# Recognizing a helix and a strand on a bacterial acyl-CoA thioesterase

A methionine, with its flexible, sulfur-bearing side chain, sat amid the helical part of this site on a bacterial acyl-CoA thioesterase. Alongside ran a β-strand, where a 72-residue minibinder also made contact. All structures and binding outcomes here were computed, and none was tested by experiment.

Target sequence: MTAEPPMFSHRLRVRYAEVDAQAVVYNAHYLMYYDIALVEYLRAQGLPEPATPPEPGRDFVVKRTSLEFDAPLRLDDLFDVTCRVARLGRSSITFALTIVRAGESTPCNRGEIIWVYTDMQQRRACPIPAHLRALLLGAATTSAPARP

Starting binder: GKVYSTDEVLRMLLDALRKTKDPEYRMRIYRLMKKLAIAYRYFGSDDYGDMDPDEFEDLLAFLDDLEEFFRR

Structure prediction before any mutation:
Amino acid sequence: MTAEPPMFSHRLRVRYAEVDAQAVVYNAHYLMYYDIALVEYLRAQGLPEPATPPEPGRDFVVKRTSLEFDAPLRLDDLFDVTCRVARLGRSSITFALTIVRAGESTPCNRGEIIWVYTDMQQRRACPIPAHLRALLLGAATTSAPARP
Amino acid sequence: GKVYSTDEVLRMLLDALRKTKDPEYRMRIYRLMKKLAIAYRYFGSDDYGDMDPDEFEDLLAFLDDLEEFFRR
Repeated sequence: MTAEPPMFSHRLRVRYAEVDAQAVVYNAHYLMYYDIALVEYLRAQGLPEPATPPEPGRDFVVKRTSLEFDAPLRLDDLFDVTCRVARLGRSSITFALTIVRAGESTPCNRGEIIWVYTDMQQRRACPIPAHLRALLLGAATTSAPARP
Repeated sequence: GKVYSTDEVLRMLLDALRKTKDPEYRMRIYRLMKKLAIAYRYFGSDDYGDMDPDEFEDLLAFLDDLEEFFRR
């Protein structure tokens, strides 16, 4: 029994509006499940929510989204979205996310999302503020499995 | 597993936006689309596939109009 720190997770249920005629979730909704969980992850870490930019004229934008589909979610499935900071650069954050149906251990979907802190006036990447970096580093250490 | 280009992701989200009636969920879709589109505009097309520049400017204008609608 290894005492690893619990990975952040957020539980959701597939709703009727999110499925096609075969009761299978449309692929776009996986992006939304990840966004919902990512917002909750930031809130849990004390980081600014997307509706409140960290600094005037500067905010995170989404540089890249990658999804790997292994098995579908279906109507009324309960599932957990896990989230961790996989990499923290000078201006970027890489999040690693998974979707696991309740009661299962194998992810049915895996995601990677890269955010870039951006100066909207200069139209370029800029350094993540030190206080946010400190919170993100704390989150990465606490959430990362078996890493010093 | 399939890696989606940004234009594929934006088109998927636009389709979802058209089909979703819940105002809060629509707002989340819009915000995500805007963050993706801004990244494309500022950092280039490497992650956006072959989207036509005029089509992309129309998308940005559409998202700006939605921002005004939701700001209330």

Each mutant was made from the running best and compared with it.

## Arg28Lys

Arg28, in the binder's second helix, formed a salt bridge with target Asp35 and lay against Ile36. Lysine was expected to hurt binding. The mutant could not be placed reliably, so its contacts were unknown. Since the charge was preserved, arginine's longer reach or broader tip may have mattered.

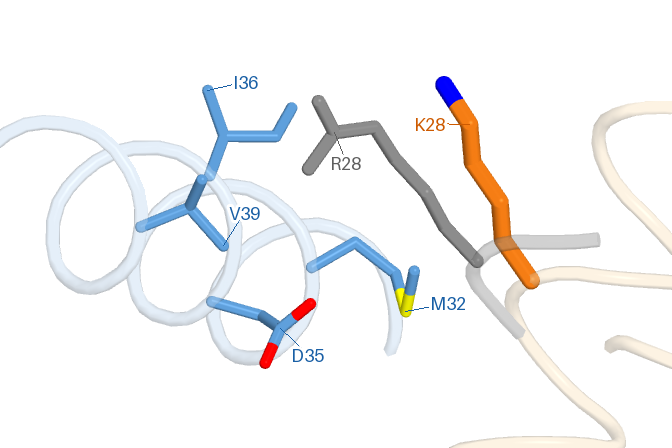
Arg28Lys near target Met32, Asp35, Ile36 and Val39, with the old side chain gray, the new one orange and target residues blue. The close-ups each come from a single predicted structure, whose polar contacts are dashed; the text goes by what most predictions agree on, which may be fewer bonds.

## Met12Val

Met12, in the binder's first helix, rested on target Asn27 and Ala28. With valine, computed binding went down, and no dependable pose emerged. A short, branched side chain probably could not cover the same surface.

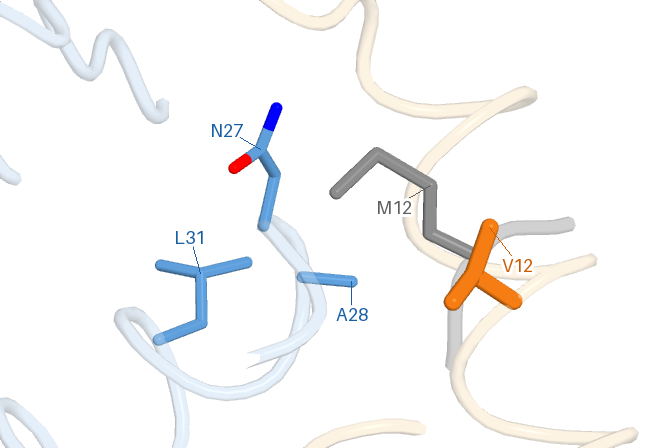
Met12Val beside target Asn27, Ala28 and Leu31.

## Gly1Ala/Tyr42Leu

The binder's terminal Gly1 grazed target Leu67, Glu68 and Phe69. Its Tyr42, in the second helix, lay against Thr118, Met120 and Arg123 and hydrogen-bonded to the Met120 backbone. The double mutant was a poorer predicted binder. Its placement was uncertain, and neither edit could be blamed individually.

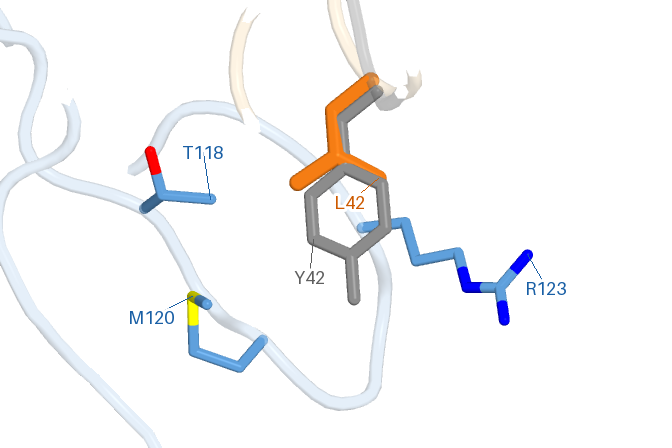
Tyr42Leu with target Thr118, Met120 and Arg123.

## Arg41His

Arg41, in the binder's second helix, held a positive charge close to that of target Arg123. The histidine mutant was expected to be a weaker binder. Removing a like charge might have eased repulsion, and without a trustworthy pose the decline went unexplained.

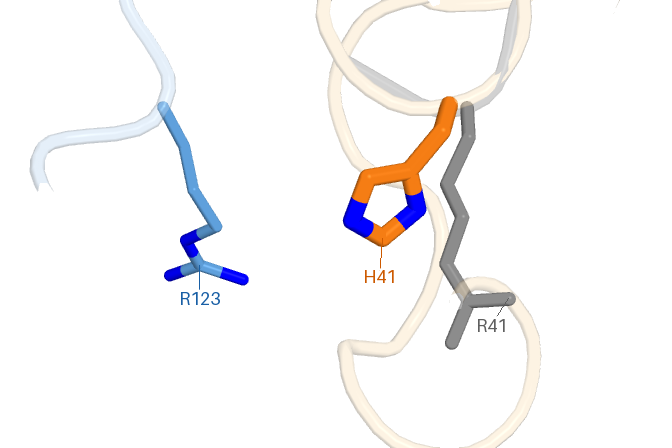
Arg41His opposite target Arg123.

## Ala16Leu

Ala16, in the binder's first helix, only just reached target Ala28. Computed binding went up with leucine, and this mutant became the running best. Leu16 settled against both Ala28 and His29, probably filling space that a methyl group had left open.

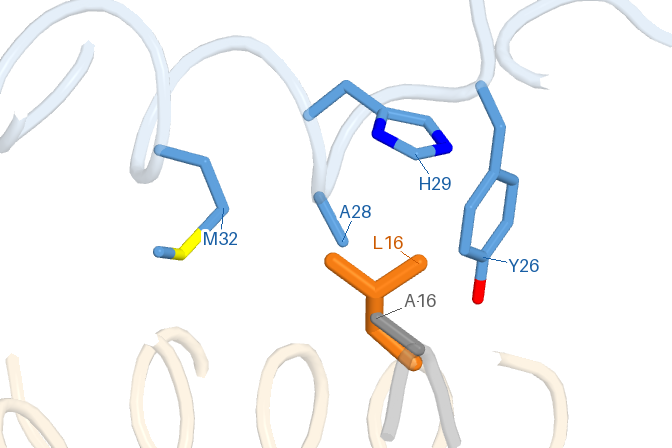
Ala16Leu among target Tyr26, Ala28, His29 and Met32.

## Leu13Asp/Ala39Val

Binder Leu13, in the first helix, touched target Leu31, while Ala39, in the second, touched Val61. Together the edits were expected to hurt severely, and no credible pose was found. Aspartate may have forced a charge against a nonpolar surface, or valine may have crowded the target strand; the two effects were not separated.

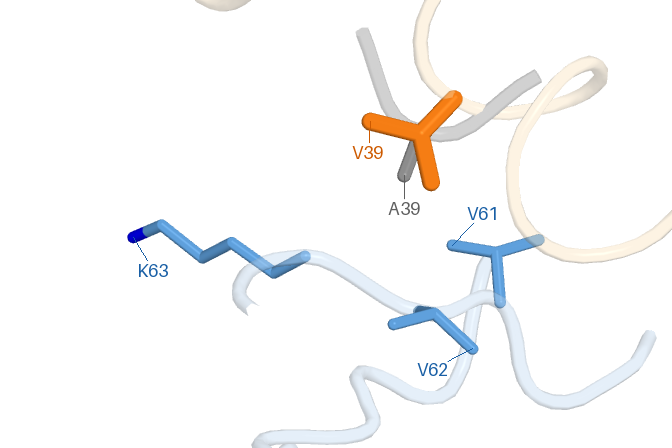
Ala39Val next to target Val61, Val62 and Lys63.

## Tyr42Ile

In the running best, binder Tyr42 leaned on target Thr118, Met120 and Arg123. Isoleucine gave a better predicted binder and was carried forward. It kept Thr118 and Arg123 but gave up Met120, so added contact did not explain the gain. The aromatic ring appeared dispensable, although the earlier leucine mutant, with its extra edit, cautioned against assuming that any aliphatic residue would serve.

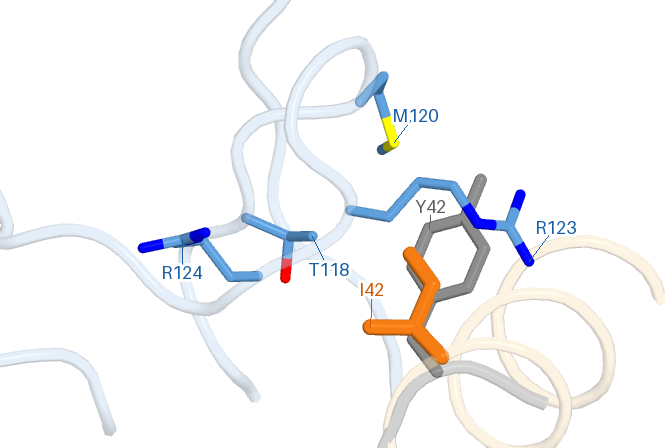
Tyr42Ile beside target Thr118, Met120, Arg123 and Arg124.

## Gly1His/Leu16Met

Binder Gly1 brushed target Glu68, and Leu16 sat against Ala28 and His29. Computed binding went down for this pair. His1 touched and hydrogen-bonded to Glu68, and Met16 added target Met32 to its neighbors, but binder Leu13 lost its hold on Leu31. That loss may have outweighed the gains, though either edit could have been responsible.

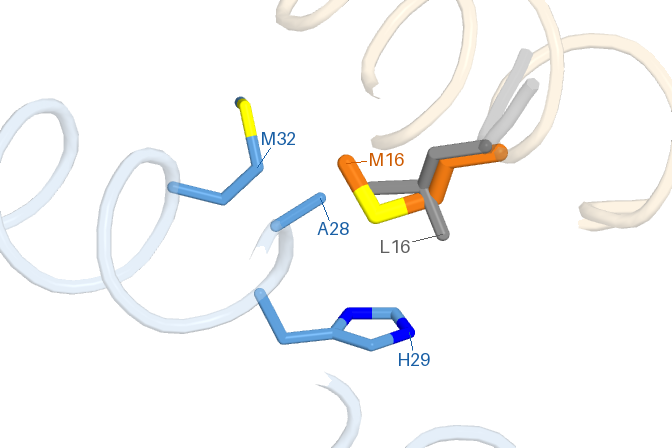
Leu16Met against target Ala28, His29 and Met32.

## Arg41Asp

Binder Arg41 still faced the like charge of target Arg123. Reversing the charge left computed binding about level, and the edit was not kept. Asp41 formed a salt bridge with Arg123 and hydrogen-bonded to it through its own backbone. Water competes for such polar groups, which may have cancelled the benefit.

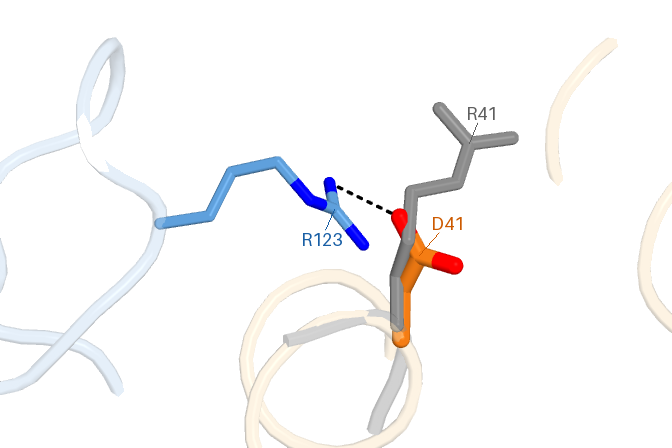
Arg41Asp facing target Arg123.

## Lys2Arg

Lys2, in the binder's short strand, skimmed target Leu67 and Glu68. Arginine was expected neither to help nor to hurt, and lysine stayed. Arg2 made a backbone-to-backbone hydrogen bond with Phe69, an interaction that needed no particular side chain.

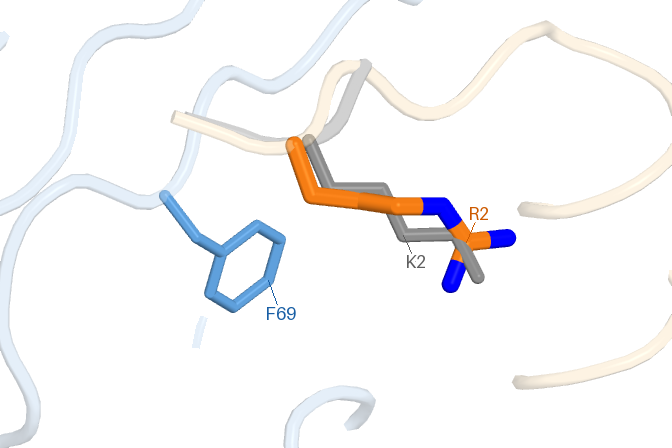
Lys2Arg near target Phe69.

## Ser5Glu

Ser5, between the binder's strand and first helix, had no lasting contact with the target. The glutamate mutant was expected to be a stronger binder and became the running best. Glu5 formed a salt bridge with target Arg64, while binder Tyr4 and Thr6 gained backbone hydrogen bonds with Leu67 and Thr65, respectively. The closer backbone pairing may have mattered more than the charge itself.

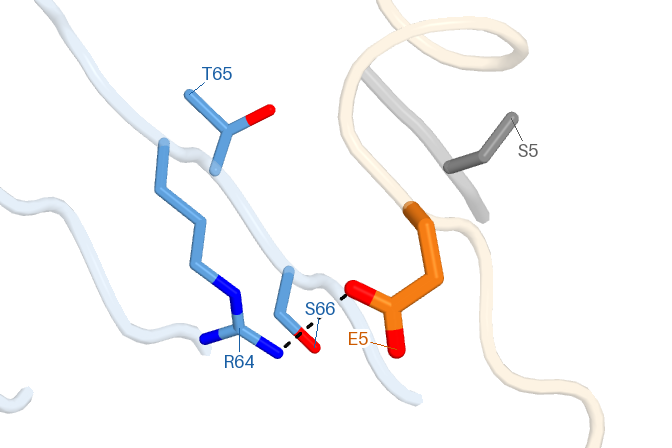
Ser5Glu alongside target Arg64, Thr65 and Ser66.

## Asp15Glu

Asp15, in the binder's first helix, hydrogen-bonded to target Tyr26. Computed binding hardly moved with glutamate, so aspartate remained. The longer side chain lost the bond and only grazed Tyr26, suggesting that the bond contributed little.

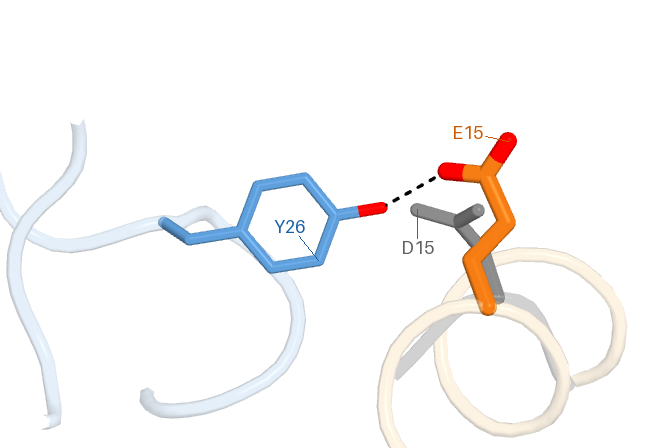
Asp15Glu beside target Tyr26.

## Glu5Arg/Tyr25Phe

Binder Glu5 paired with target Arg64. Tyr25, in the second helix, lay on target His29 and Met32 and hydrogen-bonded to His29. The double mutant was a comparable predicted binder and was set aside. Arg5 lost the salt bridge and merely brushed Thr65 and Ser66, Phe25 kept the ring's contacts without the hydrogen bond, and binder Ala39 gained contact with Lys63. Neither polar link seemed essential.

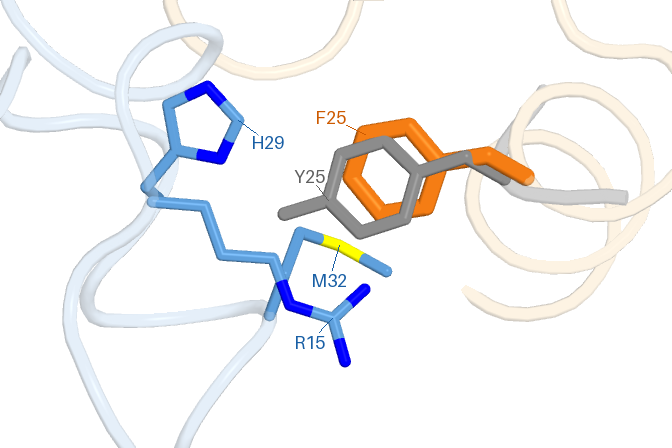
Tyr25Phe with target Arg15, His29 and Met32.

## Glu5Ser/Ile29Glu

Binder Glu5 bridged to target Arg64, and Ile29, in the second helix, rested on Met32. Computed binding held roughly steady, leaving the running best in place. Ser5 scarcely touched Thr65, while Glu29 still lay on Met32. Binder Tyr25 gave up its His29 hydrogen bond and Met32 contact for target Ala17 and Glu18, and Arg28 lost its salt bridge with Asp35. This rearrangement may have offset the losses.

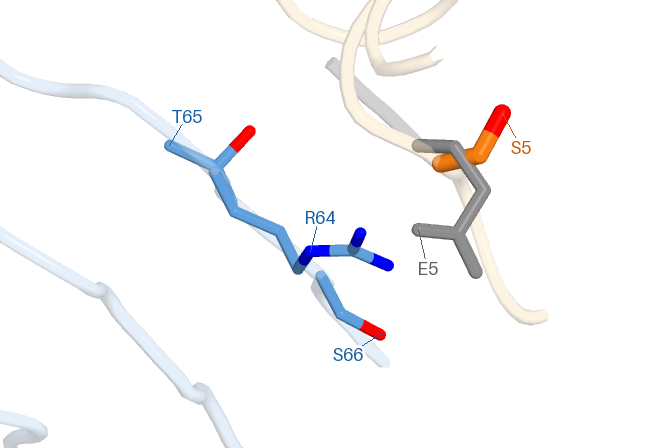
Glu5Ser near target Arg64, Thr65 and Ser66.

## Val9Asn/Asp47Ser

Val9, in the binder's first helix, touched target Leu31, Thr65 and Leu67. Asp47, in a binder loop, lay against target Arg64 and formed a salt bridge with it. The pair was expected to help, and both edits were adopted.

Asn9 kept Leu31 and hydrogen-bonded to the backbone and side chain of Thr65, while Ser47 bonded to the Lys63 backbone. Elsewhere, binder Glu5 gained a hydrogen bond to Ser66, Leu13 reached Met32, and Leu32 met Asp35. Small polar side chains plausibly suited the strand's available backbone groups, but neither edit could be credited alone.

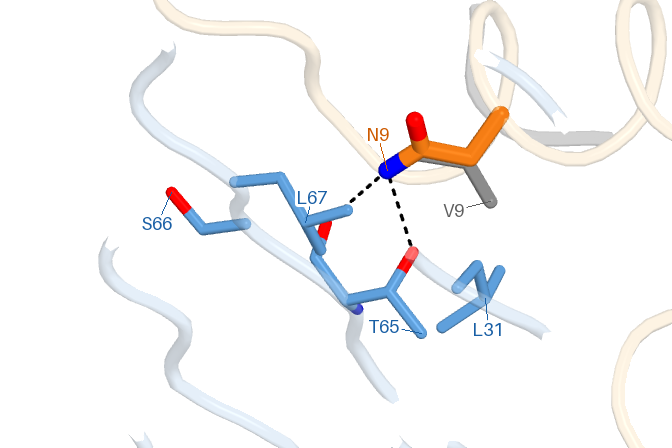
Val9Asn among target Leu31, Thr65, Ser66 and Leu67.

## Arg41Asp in the updated binder

By now binder Arg41 made only glancing contact with target Arg123. With aspartate, computed binding was again essentially unchanged, and arginine stayed. The salt bridge formed, and binder Phe43 gained contact with Val61 and Thr118, but these additions apparently counted for little.

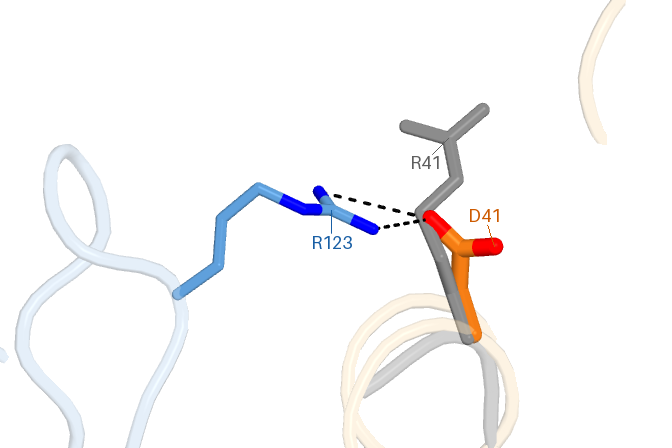
Arg41Asp with target Arg123.

## The overall best

The best design carried Ser5Glu/Val9Asn/Ala16Leu/Tyr42Ile/Asp47Ser. It was a far better predicted binder than the starting design, and its interface was modelled with confidence.

Final binder: GKVYETDENLRMLLDLLRKTKDPEYRMRIYRLMKKLAIAYRIFGSDSYGDMDPDEFEDLLAFLDDLEEFFRR

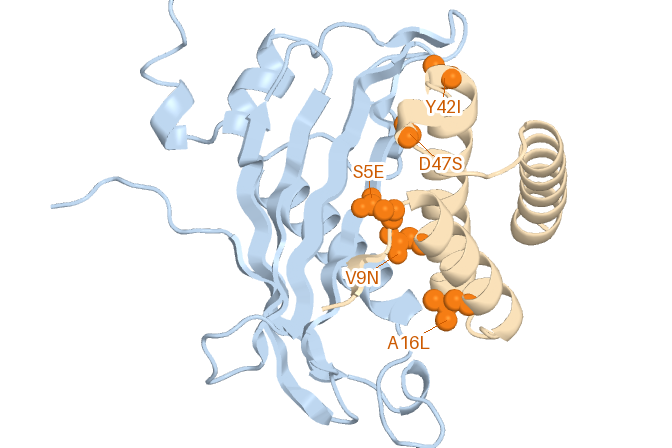
The final complex, with the target pale blue, the binder pale orange and the side chains that differ from the start as orange spheres.

## What the predictions favored

On the target's helical patch, from Ala28 to Met32, the predictions favored substantial nonpolar side chains: binder Met12, Leu13 and Leu16, joined by an aromatic ring at 25. Arginine was preferred over lysine at binder position 28, even though it finally lay on Met32 and Ile36 without its salt bridge.

Along the target strand, they favored backbone pairing through binder residues 2, 4 and 6, supported by Glu5 and the small polar pair Asn9 and Ser47. The binder's second helix covered target Val61 and Val62 with Lys35, Leu36, Ile38 and Ala39. Beyond them, isoleucine suited position 42 against target Arg123, and binder Phe43 lay on Val116 and Ala125.

The changes to avoid were valine at 12, histidine at 41 and, above all, aspartate at 13 combined with valine at 39. The pairs Gly1Ala/Tyr42Leu and Gly1His/Leu16Met were also disfavored. Salt bridges alone were a poor guide, since several came or went with little change in computed binding.